Nanobody design against a Flavobacterium arginyl-tRNA synthetase

The target is a sequence from Flavobacterium arginyl-tRNA synthetase, the enzyme that loads arginine onto its tRNA. The site combines a helical face, a neighboring strand and nearby loops. All structures here are computed, and every effect on binding is a judgment drawn from a predicted interface rather than a measurement.

Target sequence: MLFNTTYVDNAITREINTLLGKPYSFLKAIQLKGTGSHRMMIEEVSPHFRNVLNTNSDINYANIELRPKGIILHINKGLQNYSWIIPYFKLALFQSETLSIHADGMFIKFRNNQYVRKNYSFLAKILRLKEQFIQSDYVNISNT

Starting nanobody: EVQLVESGGGLVQAGGSLRLSCVASGIDLSDTWVAWYRQPPGNERDWVATINDEYTDYADSVKGRFTVSRDNAKNTLYLQMNSLEPEDTATYYCWDYPNSIWGQGTLVTVSS

A model of the two together, with the target as the first chain:
């Protein structure tokens, strides 16, 4: 689900919190060794995003925020900000020639440069948190 | 068909060493995020180590004792385990993050 988050909107904030949980507390963020990635350069997007991101901008950037139930991909396009909301059960993260994030048949591919490499520890953290969430969620479903 | 096959487990005395192997087929381990996990008897799976490209990372409990590596020519992931402790007793699994696939596991038993 993609929102325009250029300006604060309490209804959008509540919907994001419902889908992914609230932002981590300060203490939890310290335990996680940070909840925000360095930004990365967008190289390619799936057709859905081209209606939003294919403008006269030279380069669009994105960074990742951790939430209890998934991630937010914050996309910067000039003075505008968009937030792509991805629950863990929809998240696929591929690292072939380049990093790509997939959900709901949509994707964003990042330019393979030092900014992606600077995020390797953060990306590994996402993958561990996803595995932990999915394993915990399966146990809860089985017990009900 | 994607398969991960772990091997190299066994019984070893504390302070000993083992090298675990994970042979992959149907995927190329050189271009993906792969990890070692372990499941101690009666407990949940714990993360051990992750490798992608030049990046490696380890759980605090194994840092300095375990080394993850891979041989791209053999499409094989390794875990070198040194200075083994009884607390390292577990079934060890390799994990391919994009396909979310576990192998069958290989049992490591560390005796006092």
């Amino acid at each position: 689900m993609l929102f325009n988050t250029t300006y604060v909107d309490n209804a959008i904030t509540r919907e994001i919190n419902t889908l992914l949980g609230k932002p981590y507390s300060f203490l939890k963020a310290i335990q996680l060794k940070g909840t925000g990635s360095h930004r990365m350069m967008i190289e390619e997007v799936s057709p859905h995003f081209r209606n939003v991101l294919n403008t006269n901008s030279d380069i669009n950037y994105a960074n990742i925020e951790l939430r209890p139930k998934g991630i937010i991909l914050h996309i910067n396009k000039g003075l505008q900000n968009y937030s792509w909301i991805i629950p863990y059960f929809k998240l696929a993260l591929f690292q072939s020639e380049t990093l790509s994030i997939h959900a709901d048949g949509m994707f964003i591919k990042f330019r393979n440069n030092q900014y992606v490499r600077k995020n390797y520890s953060f990306l590994a953290k996402i993958l561990r948190l996803k595995e932990q969430f999915i394993q915990s969620d399966y146990v809860n479903i089985s017990n009900t | 068909e994607v398969q991960l096959v772990e091997s190299g487990g066994g019984l070893v005395q504390a302070g000993g060493s083992l090298r675990l192997s994970c042979v992959a087929s149907g995927i190329d381990l050189s271009d993906t995020w792969v990890a070692w996990y372990r499941q101690p008897p009666g407990n949940e799976r714990d993360w051990v180590a992750t490798i992608n490209d030049e990046y490696t990372d380890y759980a605090d409990s194994v840092k300095g004792r375990f080394t993850v590596s891979r041989d791209n020519a053999k499409n094989t992931l390794y875990l070198q385990m040194n200075s083994l402790e009884p607390e390292d007793t577990a079934t060890y699994y390799c994990w391919d993050y994009p396909n979310s696939i576990w192998g069958q596991g290989t049992l490591v038993t560390v005796s006092s």

Numbering is sequential along each chain, not by an antibody scheme, and residues belong to the nanobody unless assigned to the target. The target's helical face presents R117, Y120, S121, L123, A124, L127, R128 and E131, its strand L93, F94 and Q95, and its loops K33 and S96. The starting nanobody, which is the first working design, meets this site with all three CDR loops and with framework residues Y37, W47 and W102.

1. With Y55F and P98W, predicted affinity decreases. In the working design, Y55 of CDR2 lies against target Y120, S121 and A124, and P98 of CDR3 against target F94. The swaps remove a hydroxyl and replace a compact, rigid ring with the largest side chain. Crowding at the strand is possible, but the variant cannot be placed reliably enough to tell.

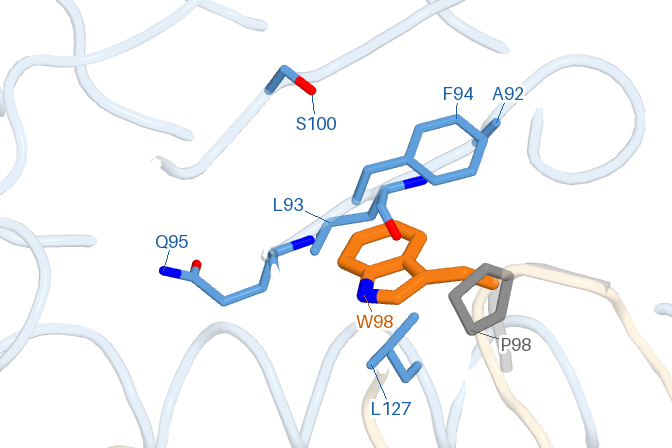
P98W overlaid on the earlier pose near target L93, F94 and Q95, with the old side chain gray, the new one orange and target residues blue. Only one of the repeated predictions is pictured each time, with dashes for its possible hydrogen bonds; only those that persist from model to model count as bonds in the text.

2. The design carrying N52L and D53L ranks worse, and its position on the target is uncertain. These CDR2 residues are peripheral: N52 grazes target Q95 and Y120, while D53 has no lasting contact. Leucines may be unable to provide polar interactions that shape the loop.

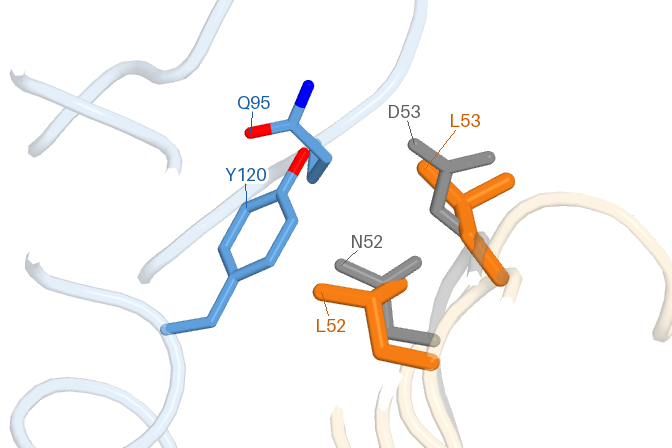
N52L and D53L beside target Q95 and Y120.

3. D57K with P98N is strongly disfavored by the calculation. D57 in CDR2 forms a salt bridge with target R128, so lysine would bring like charges together, while asparagine offers target F94 a polar neighbor in place of proline. Either could explain why no dependable pose emerges.

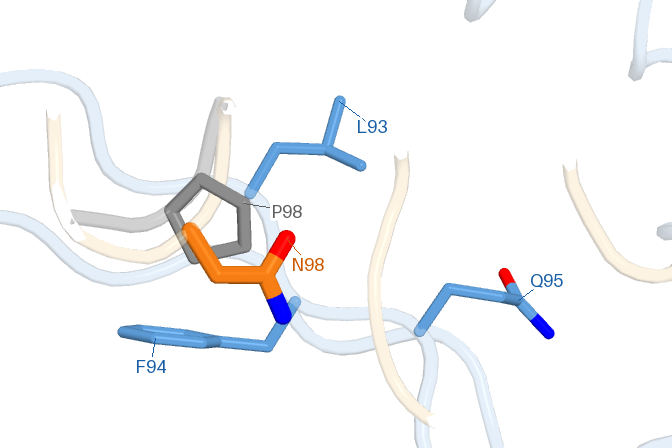
P98N overlaid on the earlier pose near target L93, F94 and Q95.

4. Predicted binding is sharply reduced by D53T and Y55D, and the docking becomes unclear. Since D53 has no steady partner, the likelier cause is position 55, where a short acid replaces the ring covering target Y120, S121 and A124.

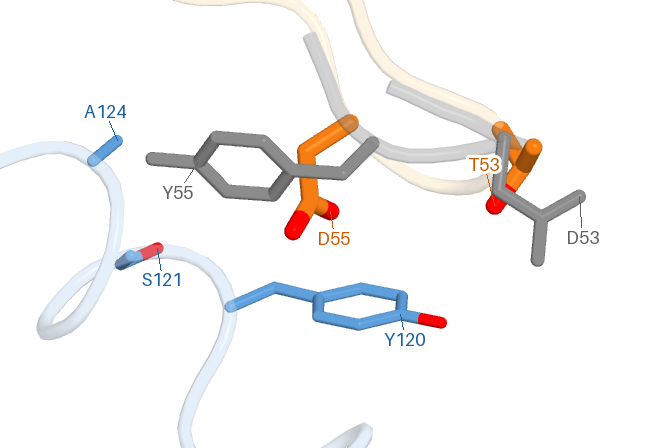
Y55D and D53T with target Y120, S121 and A124.

5. Combining Y55L, Y97H and P98V makes the modelled interface deteriorate greatly. The swaps alter the contact with target Y120, the packing of CDR3 residue Y97 on target L127, and the contact with target F94. Losing both tyrosine rings may cost too much surface, though no credible complex is available to confirm this.

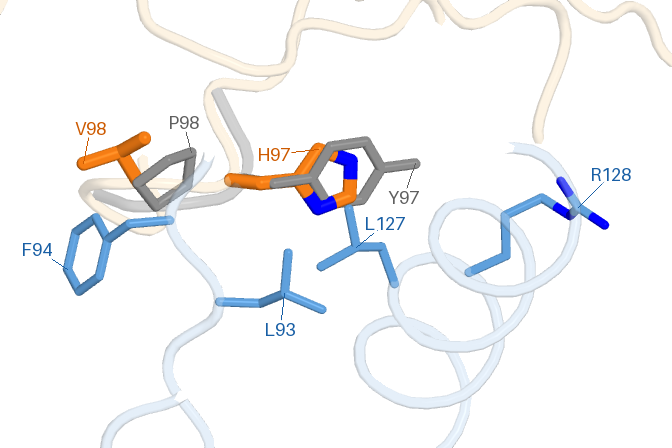
Y97H and P98V overlaid on the earlier pose near target L93, F94, L127 and R128.

6. With D31W, D53N and Y55F, predicted affinity increases, and this becomes the working design. In CDR1, D31 only brushes target Q95 and S96, whereas the broad W31 ring rests on target S96. N53 comes just within reach of those two residues. F55 retains the tyrosine's contacts, suggesting that the hydroxyl is dispensable and that P98W was the liability in design 1. The gain cannot be assigned to one swap.

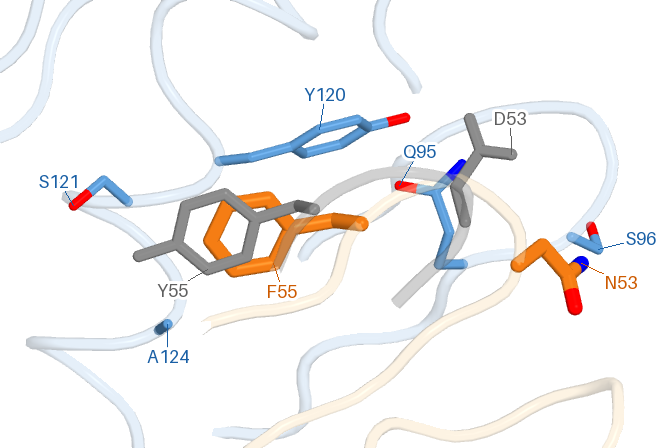
Y55F and D53N with target Q95, S96, Y120, S121 and A124.

7. Adding D57E and P98L improves the modelled interface, and both are carried forward. D57 has only marginal contact with target R128 in the working design. Glutamate, one carbon longer, makes the salt bridge and also hydrogen-bonds to target S121. L98 keeps a nonpolar contact with target F94, while F55 loses its contact with target A124.

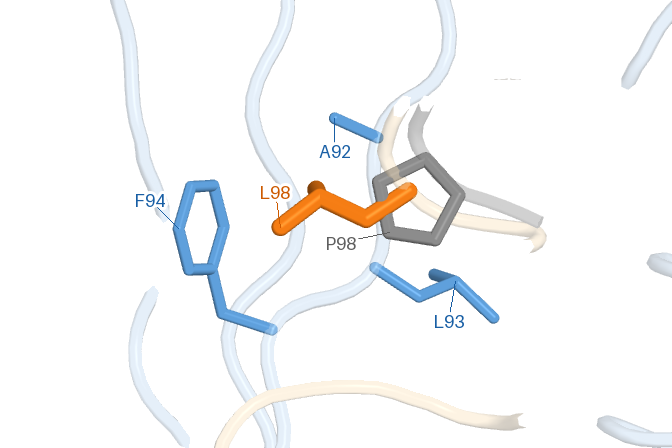
P98L beside target A92, L93 and F94.

8. W33I together with N52L ranks far worse, with no trustworthy pose. W33 in CDR1 spans strand and helix, touching target Q95, Y120, L123, A124 and L127, and N52 now leans on target Q95. Isoleucine is hydrophobic but probably too small to cover the same ground.

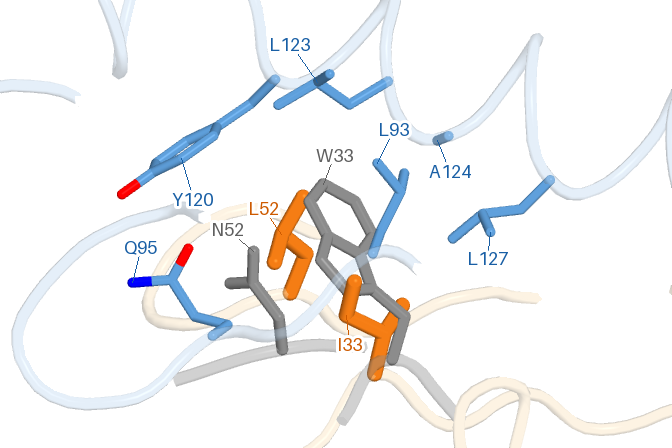
W33I and N52L with target Q95, Y120, L123, A124 and L127.

9. The calculation strongly disfavors W33I, F55Y and L98N. Besides shrinking the central tryptophan, they return a hydroxyl to the ring by target Y120 and S121 and put an amide against target F94. The binding mode is unresolved, but lost nonpolar packing is a plausible cause.

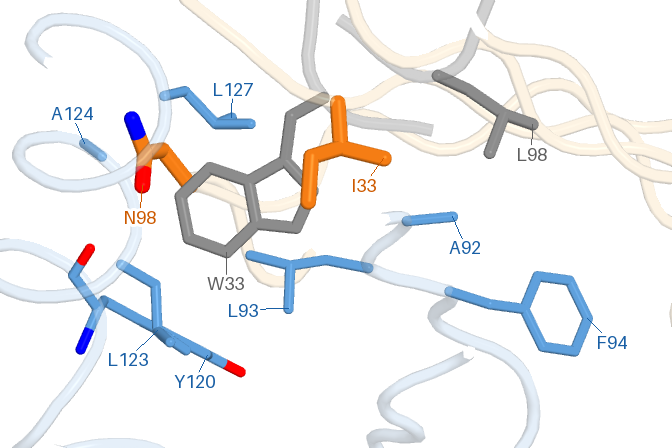
W33I and L98N near target F94, Y120, L123 and L127.

10. Predicted affinity decreases steeply with F55W, Y97F and S100N. The swaps enlarge the ring against target Y120 and S121, strip the hydroxyl from the residue on target L127, and lengthen a CDR3 serine that skims target K130. They look conservative, yet the nanobody finds no settled position, and the earlier contacts do not reveal why.

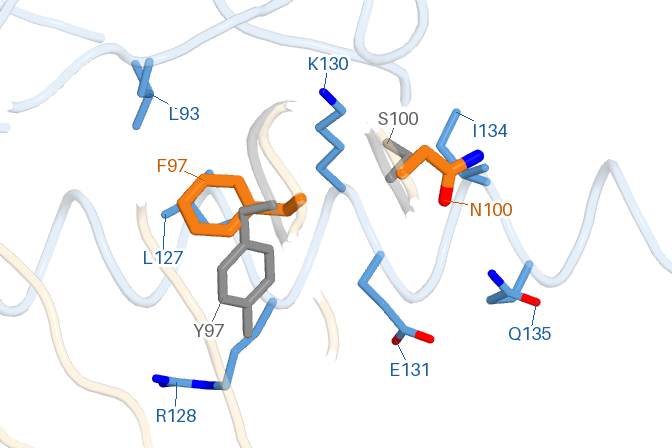
Y97F and S100N overlaid on the earlier pose near target L127, R128, K130 and E131.

11. For N53D and L98F, predicted binding is improved, and the pair enters the working design. Where leucine packs only against target F94, phenylalanine reaches target L93, F94, Q95 and L127, linking strand and helix. That wider coverage may outweigh the hydrogen bond to the target S96 backbone that is lost as position 53 reverts to aspartate.

The pose also shifts. W33 gains a hydrogen bond to target Q95 but leaves target L127, Y37 moves from target E131 to target R128, and N52 packs against target Y120 as E54 ceases to.

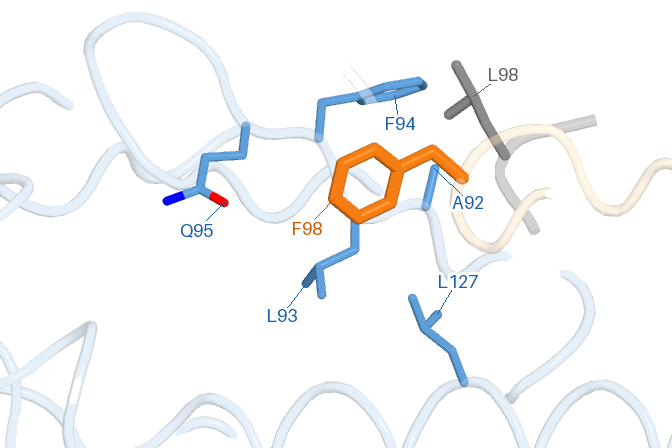
L98F with target L93, F94, Q95 and L127.

12. The modelled interface deteriorates badly under W33I, N52L and F55Y, leaving no convincing arrangement. All three positions touch target Y120 in the working design. Isoleucine also lacks the ring NH with which tryptophan can hydrogen-bond to target Q95.

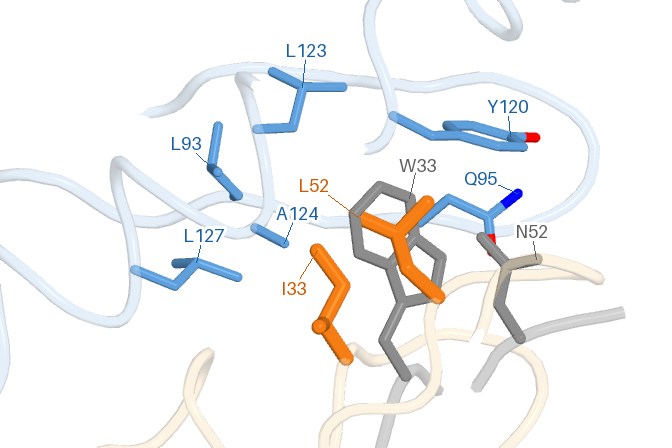
W33I and N52L near target Q95, Y120, L123 and A124.

13. W33I, N52L and D53N likewise rank far worse, again without a reliable pose. F55 is retained this time, and D53 has no stable target contact to lose. Suspicion therefore falls on the pair shared with designs 8 and 12, which disturbs packing around target Q95 and Y120.

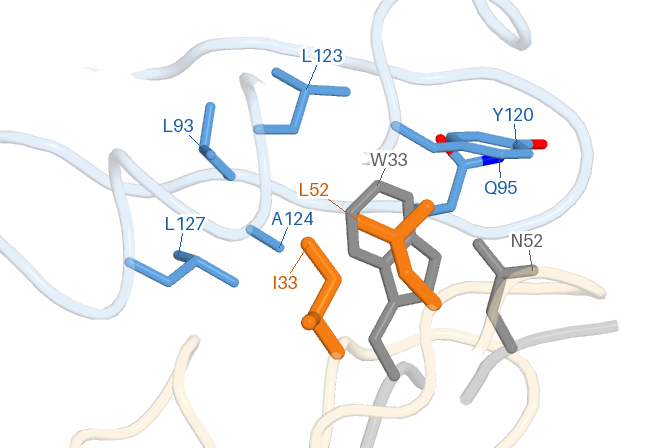
W33I and N52L shown against target L93, Q95, Y120 and L127.

14. With F55Y, Y97R and F98I, predicted binding is greatly reduced and the placement is doubtful. Y97 now lies across target A124, L127 and R128 and hydrogen-bonds to that arginine, which a second arginine might repel. Isoleucine probably cannot match the reach of F98 from strand to helix, and the added hydroxyl near target S121 may contribute too.

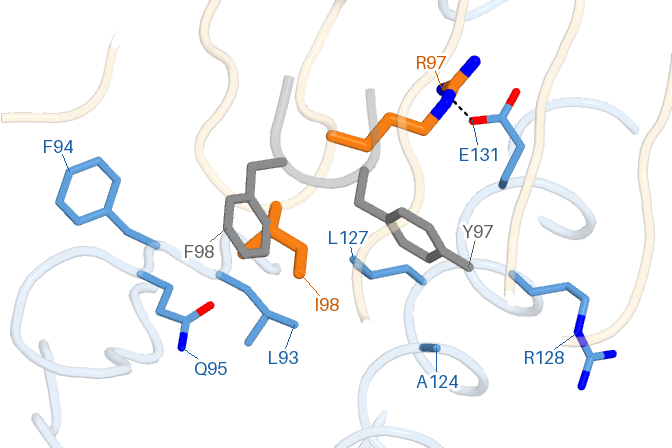
F98I and Y97R with target L93, F94, Q95, L127 and R128.

15. N52R and S100N are heavily disfavored, and no clear complex forms in the prediction. N52 sits against target Y120, and S100 now hydrogen-bonds to target E131. Both replacements are larger and may not fit where small polar residues do.

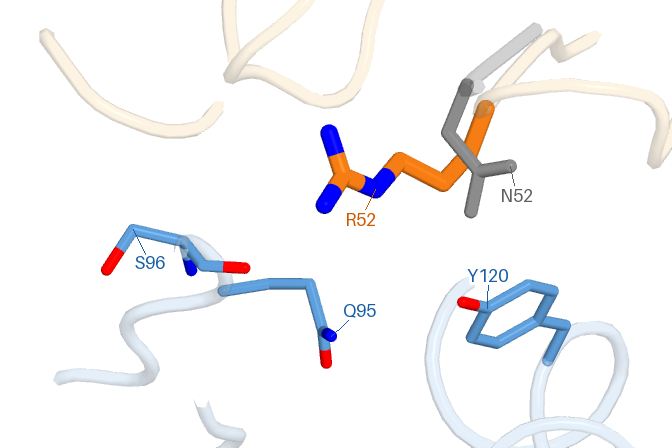
N52R beside target Q95, S96 and Y120.

16. D53N and F55Y cause a large decrease in predicted affinity. Position 53 has no steady contact with either side chain. Y55 keeps the packing on target Y120 and S121 and adds a hydrogen bond to that serine, while E57 loses its own bond to it and forms a salt bridge with target R128. W33 regains target L127 and E54 packs on target Y120, but Y37 leaves target R128 and N52 leaves target Y120. The hydroxyl may compete with E57, although these mixed changes do not account for so large a drop.

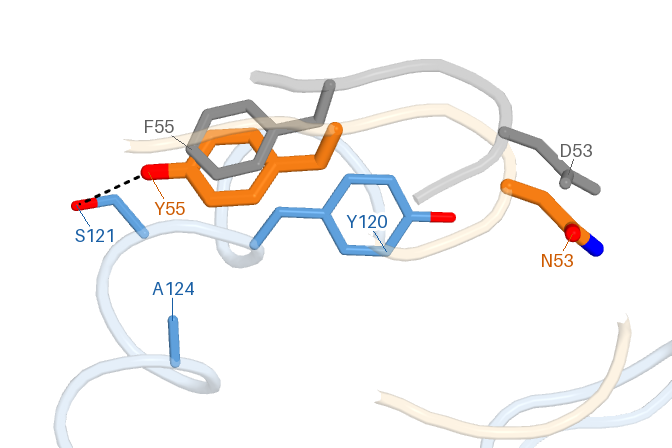
F55Y and D53N with target Y120, S121 and A124.

Design 11 is the best overall. It differs from the start by D31W, Y55F, D57E and P98F, ranks far better, and has a confidently predicted interface.

Final nanobody: EVQLVESGGGLVQAGGSLRLSCVASGIDLSWTWVAWYRQPPGNERDWVATINDEFTEYADSVKGRFTVSRDNAKNTLYLQMNSLEPEDTATYYCWDYFNSIWGQGTLVTVSS

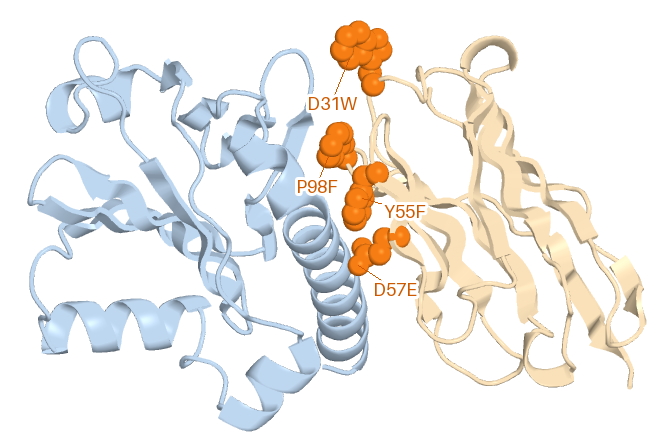
The final complex, with the target pale blue, the nanobody pale orange and side chains that differ from the start as orange spheres.

The predictions favor aromatic coverage of this target's strand and helix. W33 lies on target Q95, Y120, L123 and A124, F98 joins the strand to target L127, and Y97 covers target A124, L127 and R128. F55 meets target Y120 and S121, W31 rests on target S96, and Y37, W47, W95 and W102 pack around target R128 and E131. Polar side chains complete the interface: a small N52 against target Y120, and hydrogen bonds from E54 to target Y120, E57 to target S121, and S100 and W102 to target E131.

The disfavored designs suggest avoiding a smaller residue at 33, leucine or arginine at 52, nonaromatic residues at 55, and positive charge at 57 or 97 near target R128. At 55, phenylalanine appears preferable to tyrosine or tryptophan. At 98, phenylalanine and leucine occur in improved designs, whereas asparagine, valine, isoleucine and tryptophan do not. Because every design changes several positions, these preferences remain inferences about combinations of swaps.